# Mutating a nanobody against Gp34.23

The target is Gp34.23: MNCKKKVEVTQTQAQAIEEGKKHYLKMAHEDSEKVIRICGEFKPWEFMRLVFVAEHFLADIGAKPPWEESFAPLNSISPLDLRRAIKYGYVIKEDVENGKAA

The starting nanobody, numbered sequentially rather than by an antibody scheme: ELQLVESGGGLVQAGGSLTVSCAASGFTSIAAAMHWSRQAPGKERELVATIIIIGRIYYADTVKGRFTISRDNAKNTLYLQMNSLKPEDTAMYYCARLDDDEDQLFYWGQGTQVTVSG

Predicted structure:
């Protein structure tokens, strides 16, 4: 009951997270030598998590423009919550309200 | 032991140049992102420049065109070349490295002081 819960996100935030994961996984597969150099072996998920979170941190602090279009919902998620959502998953707020993800 | 050690700070006259360095040791991989931040007395820490593993580089507007960030992966060292220095650049300069820590985004160094006199 009082265990720490997964990050709660809206449905549009969830879609933005999944689109971001796809984008950075594609990037990892396009340059596997860079992934190996950075991660020590081919770890596209770790590469995606690190790069996605780093890019979001930059947007969050205004070092680059906010996310636009399908990524815009990320602008309301903290970088730390984004990392947690990628590493440990998330629940959709609407599902929690309906008792589907307790 | 994981360490970020900044060096190269010092006293420099306005209009001068200075390079600060950040040597990383004990880390097993190249950082996904590294950045320089600075904090002047009585002010909040502000981002100066960042470089991420895919080659993207960002500069704060206040330093754009004057400062250059670079990374030597073979030496595990981050650099900040500062040109056309101004008194308002006076600050403690901190290096930060993005790690995959659950509770924080960055591992931070101790800082190196840059003082620009007019």
């Amino acid at each position: 009951m009082n265990c720490k819960k997964k990050v709660e996100v809206t449905q549009t935030q969830a879609q933005a997270i999944e689109e971001g994961k796809k984008h950075y996984l594609k990037m990892a597969h396009e340059d596997s030598e860079k992934v190996i150099r950075i991660c020590g072996e081919f770890k596209p998920w770790e590469f995606m998590r690190l790069v996605f979170v780093a890019e979001h941190f930059l947007a969050d602090i205004g070092a680059k423009p906010p996310w636009e279009e399908s990524f815009a919902p990320l602008n309301s998620i903290s970088p730390l919550d984004l990392r947690r959502a990628i590493k440990y998953g998330y629940v959709i707020k609407e599902d929690v309200e309906n008792g589907k993800a307790a | 032991e994981l360490q970020l050690v900044e060096s190269g700070g010092g006293l420099v006259q306005a209009g001068g140049s200075l390079t600060v360095s950040c040597a990383a040791s004990g880390f097993t991989s190249i950082a996904a992102a590294m950045h320089w931040s600075r904090q002047a007395p009585g002010k909040e820490r502000e981002l100066v420049a960042t470089i991420i593993i895919i080659g993207r580089i960002y500069y704060a507007d206040t330093v754009k065109g004057r400062f250059t960030i670079s990374r030597d992966n073979a030496k595990n060292t981050l650099y900040l070349q500062m040109n056309s220095l101004k008194p308002e650049d006076t600050a403690m300069y901190y290096c930060a490295r993005l790690d995959d820590d659950e509770d924080q985004l960055f591992y931070w160094g101790q800082g190196t002081q840059v003082t620009v006199s007019g």

All structures and binding outcomes here are computed predictions, not measurements.

## 1. D101K

The binder is altered by D101K, reversing the charge of a CDR3 residue that shares a backbone hydrogen bond with target R83. Its predicted grip stays about as it was.

Lysine keeps the bond, probably because a backbone interaction depends little on the side chain. The starting design is retained.

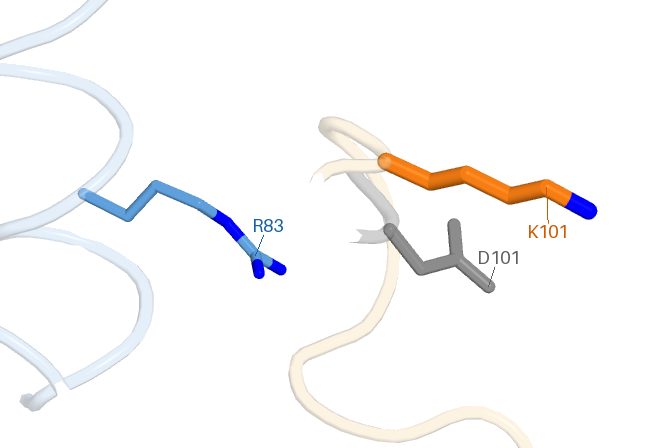
D101K beside target R83, with the old side chain in gray, the new one in orange and the target in blue. Dashes in these pictures mark polar contacts in a single prediction; the text follows the consensus of the predictions, so the two can differ.

## 2. I30P

Binder I30, in CDR1, only grazes target R37 and I38. The I30P form is predicted to perform better than the starting design.

Proline rests against target L50. Elsewhere, binder T50 and L105 gain contact with target F57 and L80 respectively, and binder R56 is no longer near the like charge of target K64. Exchanging a beta-branched residue for proline may let the loop settle more comfortably. I30P is carried forward.

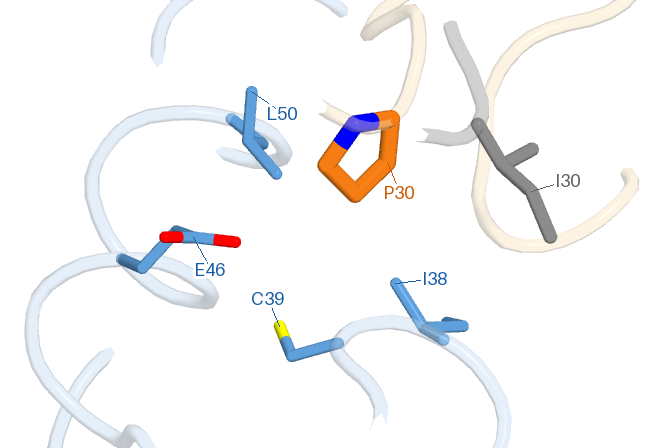
I30P with target I38, C39, E46 and L50, the old binder overlaid on the new pose.

## 3. Y58H

Here Y58H is examined, at a CDR2 position that leans on target A63. Modelled binding is enhanced by it.

Histidine leans on the same alanine, so the contacts do not explain the gain. A smaller polar ring may simply suit this target loop. Y58H joins the best design so far.

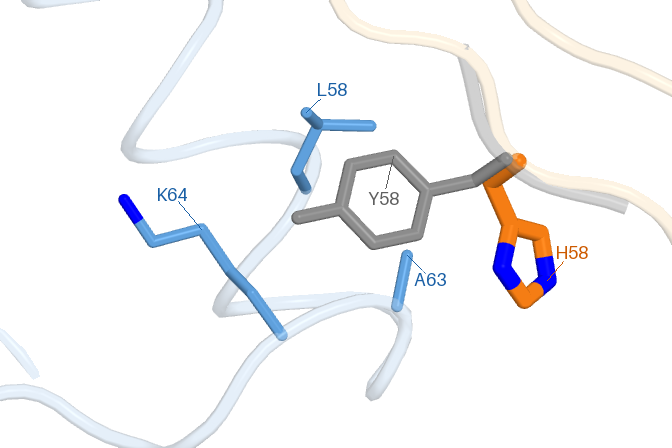
Y58H with target L58, A63 and K64.

## 4. T50I

T50I replaces a CDR2 threonine lying against target L58. The binder's expected grip is essentially unchanged.

Isoleucine reaches target F57 as well as L58, and binder L98 gains packing against target A54, but framework L47 loses target I61. These gains and losses may cancel. The mutation is not kept.

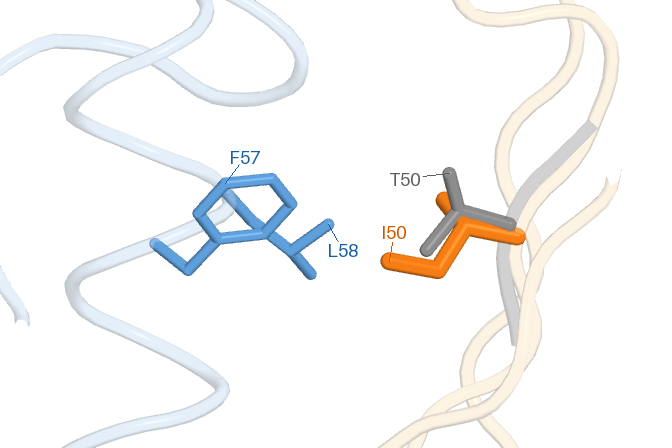
T50I with target F57 and L58.

## 5. Q104R

Binder Q104, in CDR3, has a backbone hydrogen bond with target R83. The Q104R form is predicted to perform on a par with the best design so far.

The bond persists and arginine adds no new contact, which suggests that the extra charge has little to do here. Q104 stays.

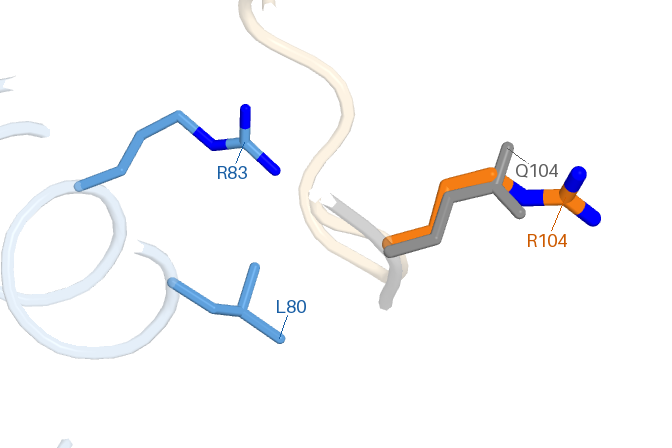
Q104R with target L80 and R83.

## 6. I53Y+R56K

This candidate carries I53Y+R56K in CDR2. Binder I53 sits against target I38 and L50. Binder R56 forms a salt bridge with target E55, touches L58 and, in the current model, lies near K64. Computed binding is greatly diminished.

Tyrosine spreads across target M27, I38, F47 and V51, and both touches and hydrogen-bonds to E55. Lysine keeps only the salt bridge. Despite some added packing elsewhere, binder P30 loses target L50 and binder I52 loses target L58. The large ring may displace its neighbors, but the two mutations cannot be judged separately. Both are dropped.

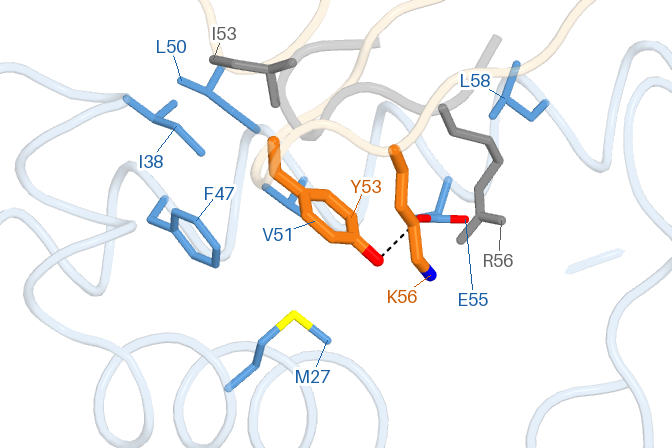
I53Y+R56K with target M27, I38, F47, L50, V51, E55 and L58.

## 7. D99Q

The binder is altered by D99Q, at another CDR3 residue linked to target R83 by a backbone hydrogen bond. Its predicted grip loosens.

The bond survives, so the contacts offer no explanation. One possibility is that aspartate's negative charge attracts this basic part of the target from a distance. D99 stays.

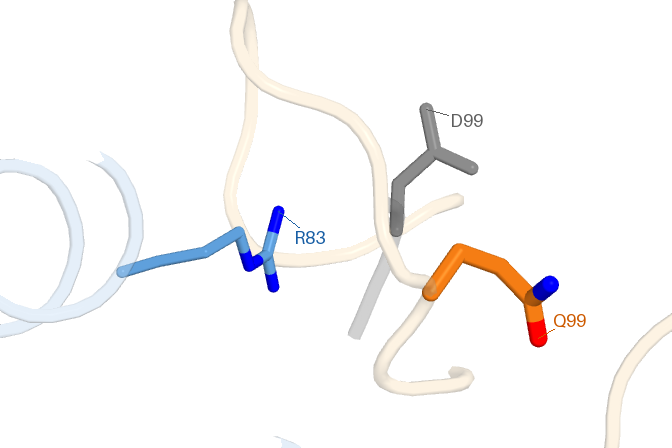
D99Q with target R83.

## 8. L98D

Binder L98, in CDR3, makes only glancing contact with target V53, A54 and R83. In the prediction, the L98D form roughly matches the best design so far.

Aspartate forms a salt bridge with target R83, as does binder D100, while binder E102 pairs with target K87. However, binder D99 and Q104 lose their backbone hydrogen bonds with R83. The loop seems to trade one polar network for another of similar worth, and L98D is set aside.

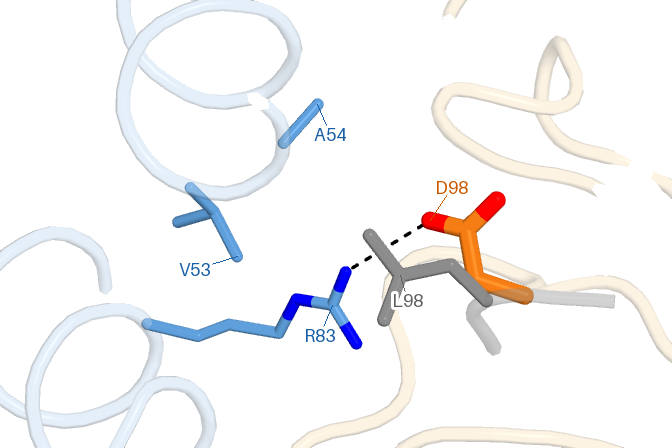
L98D with target V53, A54 and R83.

## 9. P30V

Here P30V is examined, replacing the CDR1 proline that rests on target L50. Expected binding is diminished.

Valine touches target I38 instead, and binder I54 loses target F47. Valine is beta-branched like the original isoleucine, and both trail proline, so that shape may fit this loop poorly. P30 stays.

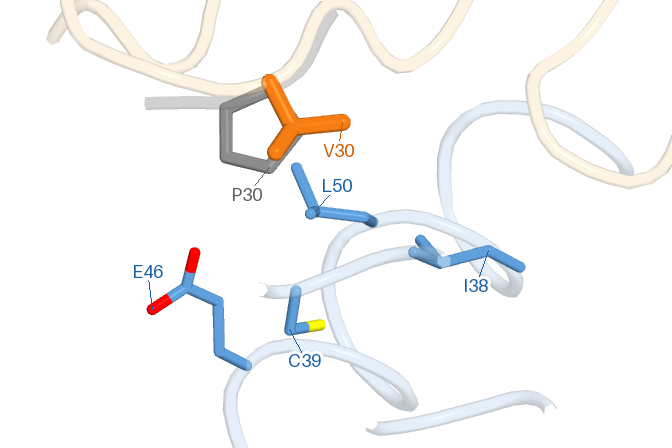
P30V with target I38, C39, E46 and L50.

## 10. I54L+E102D

I54L+E102D alters two binder loops. In CDR2, I54 contacts target F47 and V51. In CDR3, E102 has a salt bridge with target K4 and a backbone hydrogen bond with target R84. The modelled grip is loosened.

Leucine keeps only V51, and the shorter aspartate gives up both polar links, merely brushing target L80 and R83. Either loss could account for the decline. Neither mutation is kept.

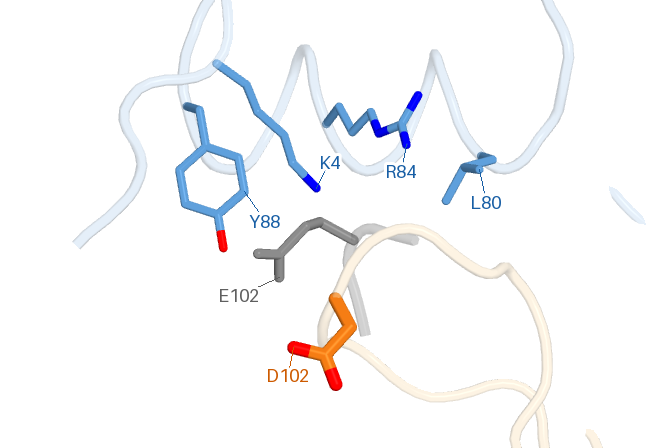
E102D with target K4, L80, R84 and Y88.

## 11. R56I

Binder R56 pairs with target E55 and lies along L58, close to the positive charge of K64. The R56I form is predicted to perform worse than the best design so far.

Isoleucine scarcely reaches E55 or L58. Binder I52 also loses target E55, and binder L47 loses target I61. Arginine's salt bridge and reach probably outweigh any repulsion from K64, and R56 is retained.

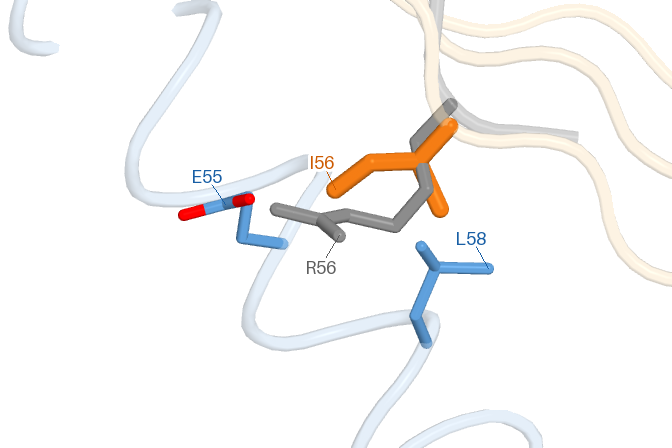
R56I with target E55 and L58.

## 12. I52T+L98M

This candidate carries I52T+L98M. Binder I52, in CDR2, contacts target A54, E55 and L58, while binder L98 only skims target V53, A54 and R83. Computed binding is enhanced.

Threonine keeps A54 and L58 but releases E55, against which binder R56 now packs. Methionine settles onto target V53 and F57. Its flexible chain may fill a hydrophobic space that leucine misses, while threonine may leave more room for the salt bridge. Neither mutation is tested alone, so the credit belongs to the pair, and both are carried forward.

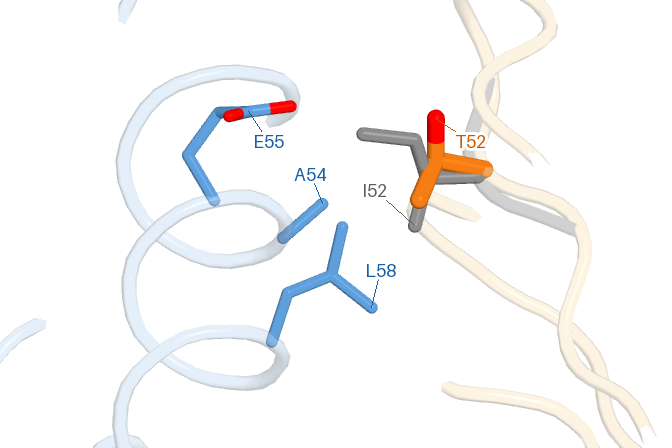
I52T with target A54, E55 and L58.

## 13. L105F

The binder is altered by L105F, at a CDR3 leucine nestled against target F57 and P79. Its predicted grip weakens.

Phenylalanine keeps these partners and adds target V53 and L80, so lost contacts are not the cause. The rigid ring may crowd the site: touching more of the target need not mean fitting it better. L105 stays.

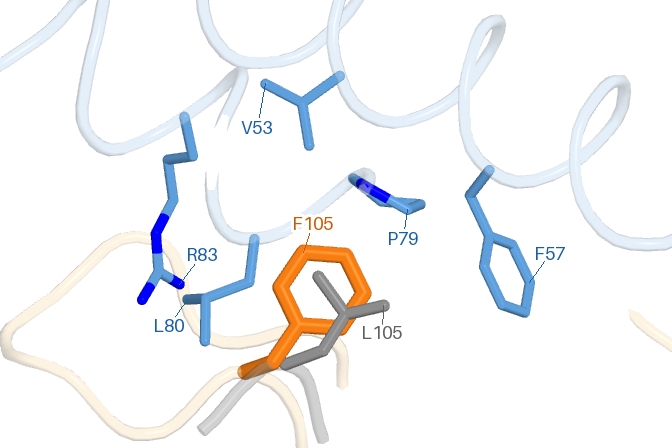
L105F with target V53, F57, P79, L80 and R83.

## 14. I53W+Q104L

Binder I53 touches target I38, and binder Q104 has its backbone hydrogen bond with target R83. The I53W+Q104L form is predicted to perform far worse than the best design so far.

Both contacts persist, and only binder T52's packing against target A54 disappears, which hardly explains so large a drop. Bulk at position 53 is a suspect, as in candidate 6, but a greasy leucine in the polar CDR3 loop may also contribute. The pair is discarded.

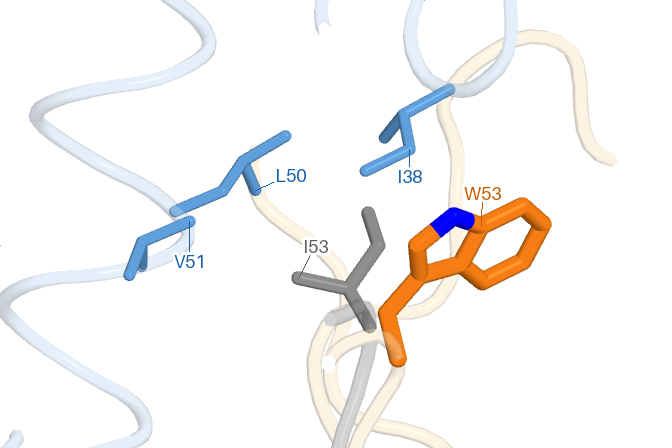
I53W with target I38, L50 and V51.

## 15. T50Y+L105M

Here T50Y+L105M is examined. Binder T50 now only brushes target F57, L58 and I61, while binder L105 rests on target F57 and P79. Modelled binding falls sharply.

Tyrosine presses against F57 and L58 and hydrogen-bonds to the backbone of target A54. Methionine keeps P79 but trades F57 for target L80. New contacts appear elsewhere, yet binder A32, L47 and T52 lose target L50, I61 and L58 respectively. Such scattered changes suggest that the binder sits differently, through either mutation or both. Neither is kept.

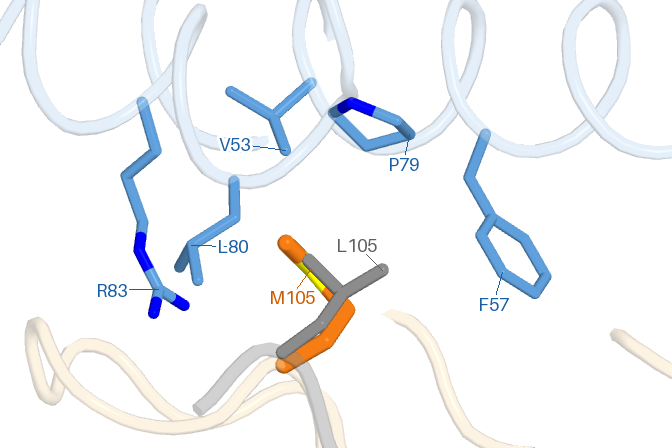
L105M with target V53, F57, P79, L80 and R83.

## 16. P30K

P30K puts lysine in place of the CDR1 proline that contacts target L50. The binder's expected grip remains about the same.

Lysine lies against target I38 and C39 instead, so contact with L50 from this position appears dispensable. Its long, unbranched chain may find an alternative fit that valine and isoleucine cannot. P30 is retained.

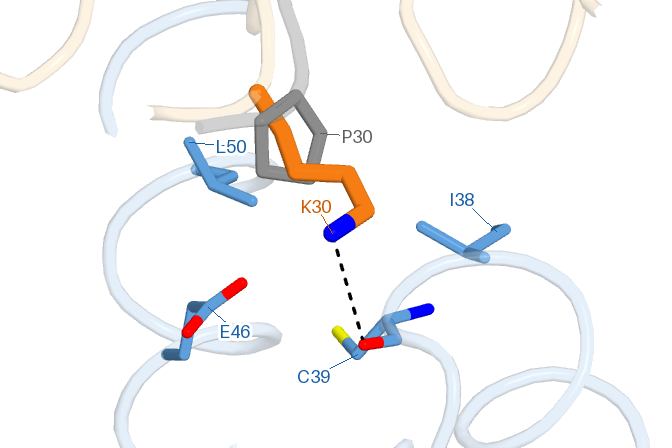
P30K with target I38, C39, E46 and L50.

## 17. E102D

In the current model, binder E102 has a backbone hydrogen bond with target R83. The E102D form is predicted to perform on a par with the best design so far.

Aspartate forms salt bridges with target K4 and K87, a backbone hydrogen bond with R84 and a hydrogen bond with Y88, and also packs against K4 and Y88. Binder D100 gains a salt bridge with target R83. These polar links may only repay the cost of shedding water. The result casts suspicion on I54L in candidate 10, although the surrounding design and the aspartate's contacts differ there. E102D is not adopted.

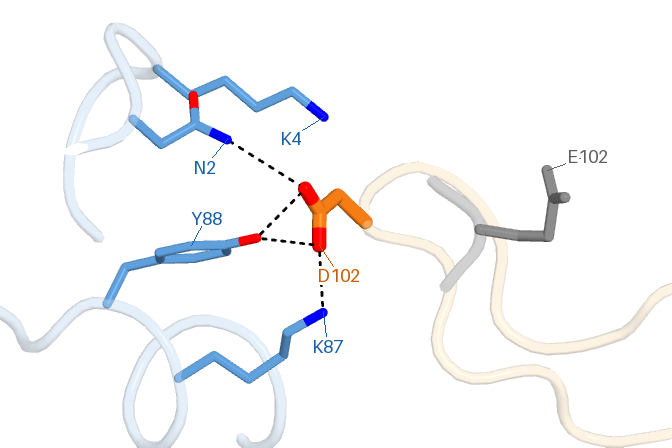
E102D with target N2, K4, K87 and Y88, the old binder overlaid on the new pose.

## The resulting design and what the target favors

The overall best is candidate 12, carrying I30P+I52T+Y58H+L98M: ELQLVESGGGLVQAGGSLTVSCAASGFTSPAAAMHWSRQAPGKERELVATITIIGRIHYADTVKGRFTISRDNAKNTLYLQMNSLKPEDTAMYYCARMDDDEDQLFYWGQGTQVTVSG

It is predicted to bind far better than the starting nanobody, and its interface is modelled with confidence.

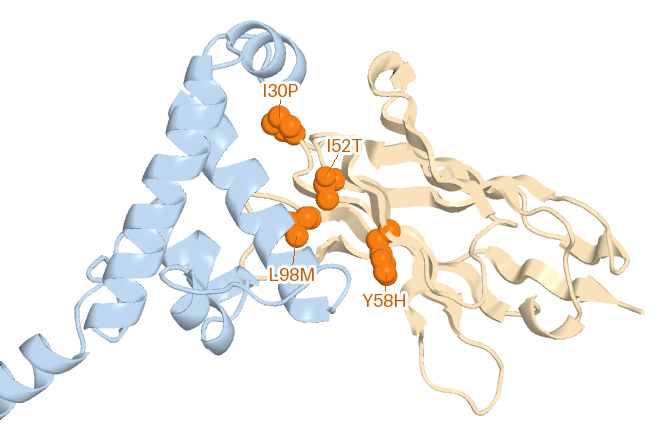
The whole final complex, with the target in pale blue, the binder in pale orange and the side chains changed from the start as orange spheres.

The predictions favor moderately sized, mostly nonpolar side chains along the target's hydrophobic helical surface. Binder P30 and A32 cover target L50, while binder I53 and I54 meet target I38 and V51, and framework L47 meets target I61. Binder M98, L105 and F106 gather around target F57. A small threonine at binder position 52, against target A54 and L58, is favored together with methionine at 98. Proline or lysine is preferred to a beta-branched residue at 30, and histidine to tyrosine at 58.

Around this core, the predictions favor complementary charge: binder R56 facing target E55, and the acidic CDR3 stretch from D99 to D103 facing target R49, R83, R84 and K87. Binder D99 is worth keeping, whereas D101K, E102D and Q104R are each tolerated without benefit.

The predictions argue against removing the salt bridge at binder position 56 and against phenylalanine at 105. Large aromatic rings at 50 and 53 also warrant caution, although they appear only in paired mutations. On this target, predicted binding seems to reward side chains that fit the available space more than those that simply add contacts.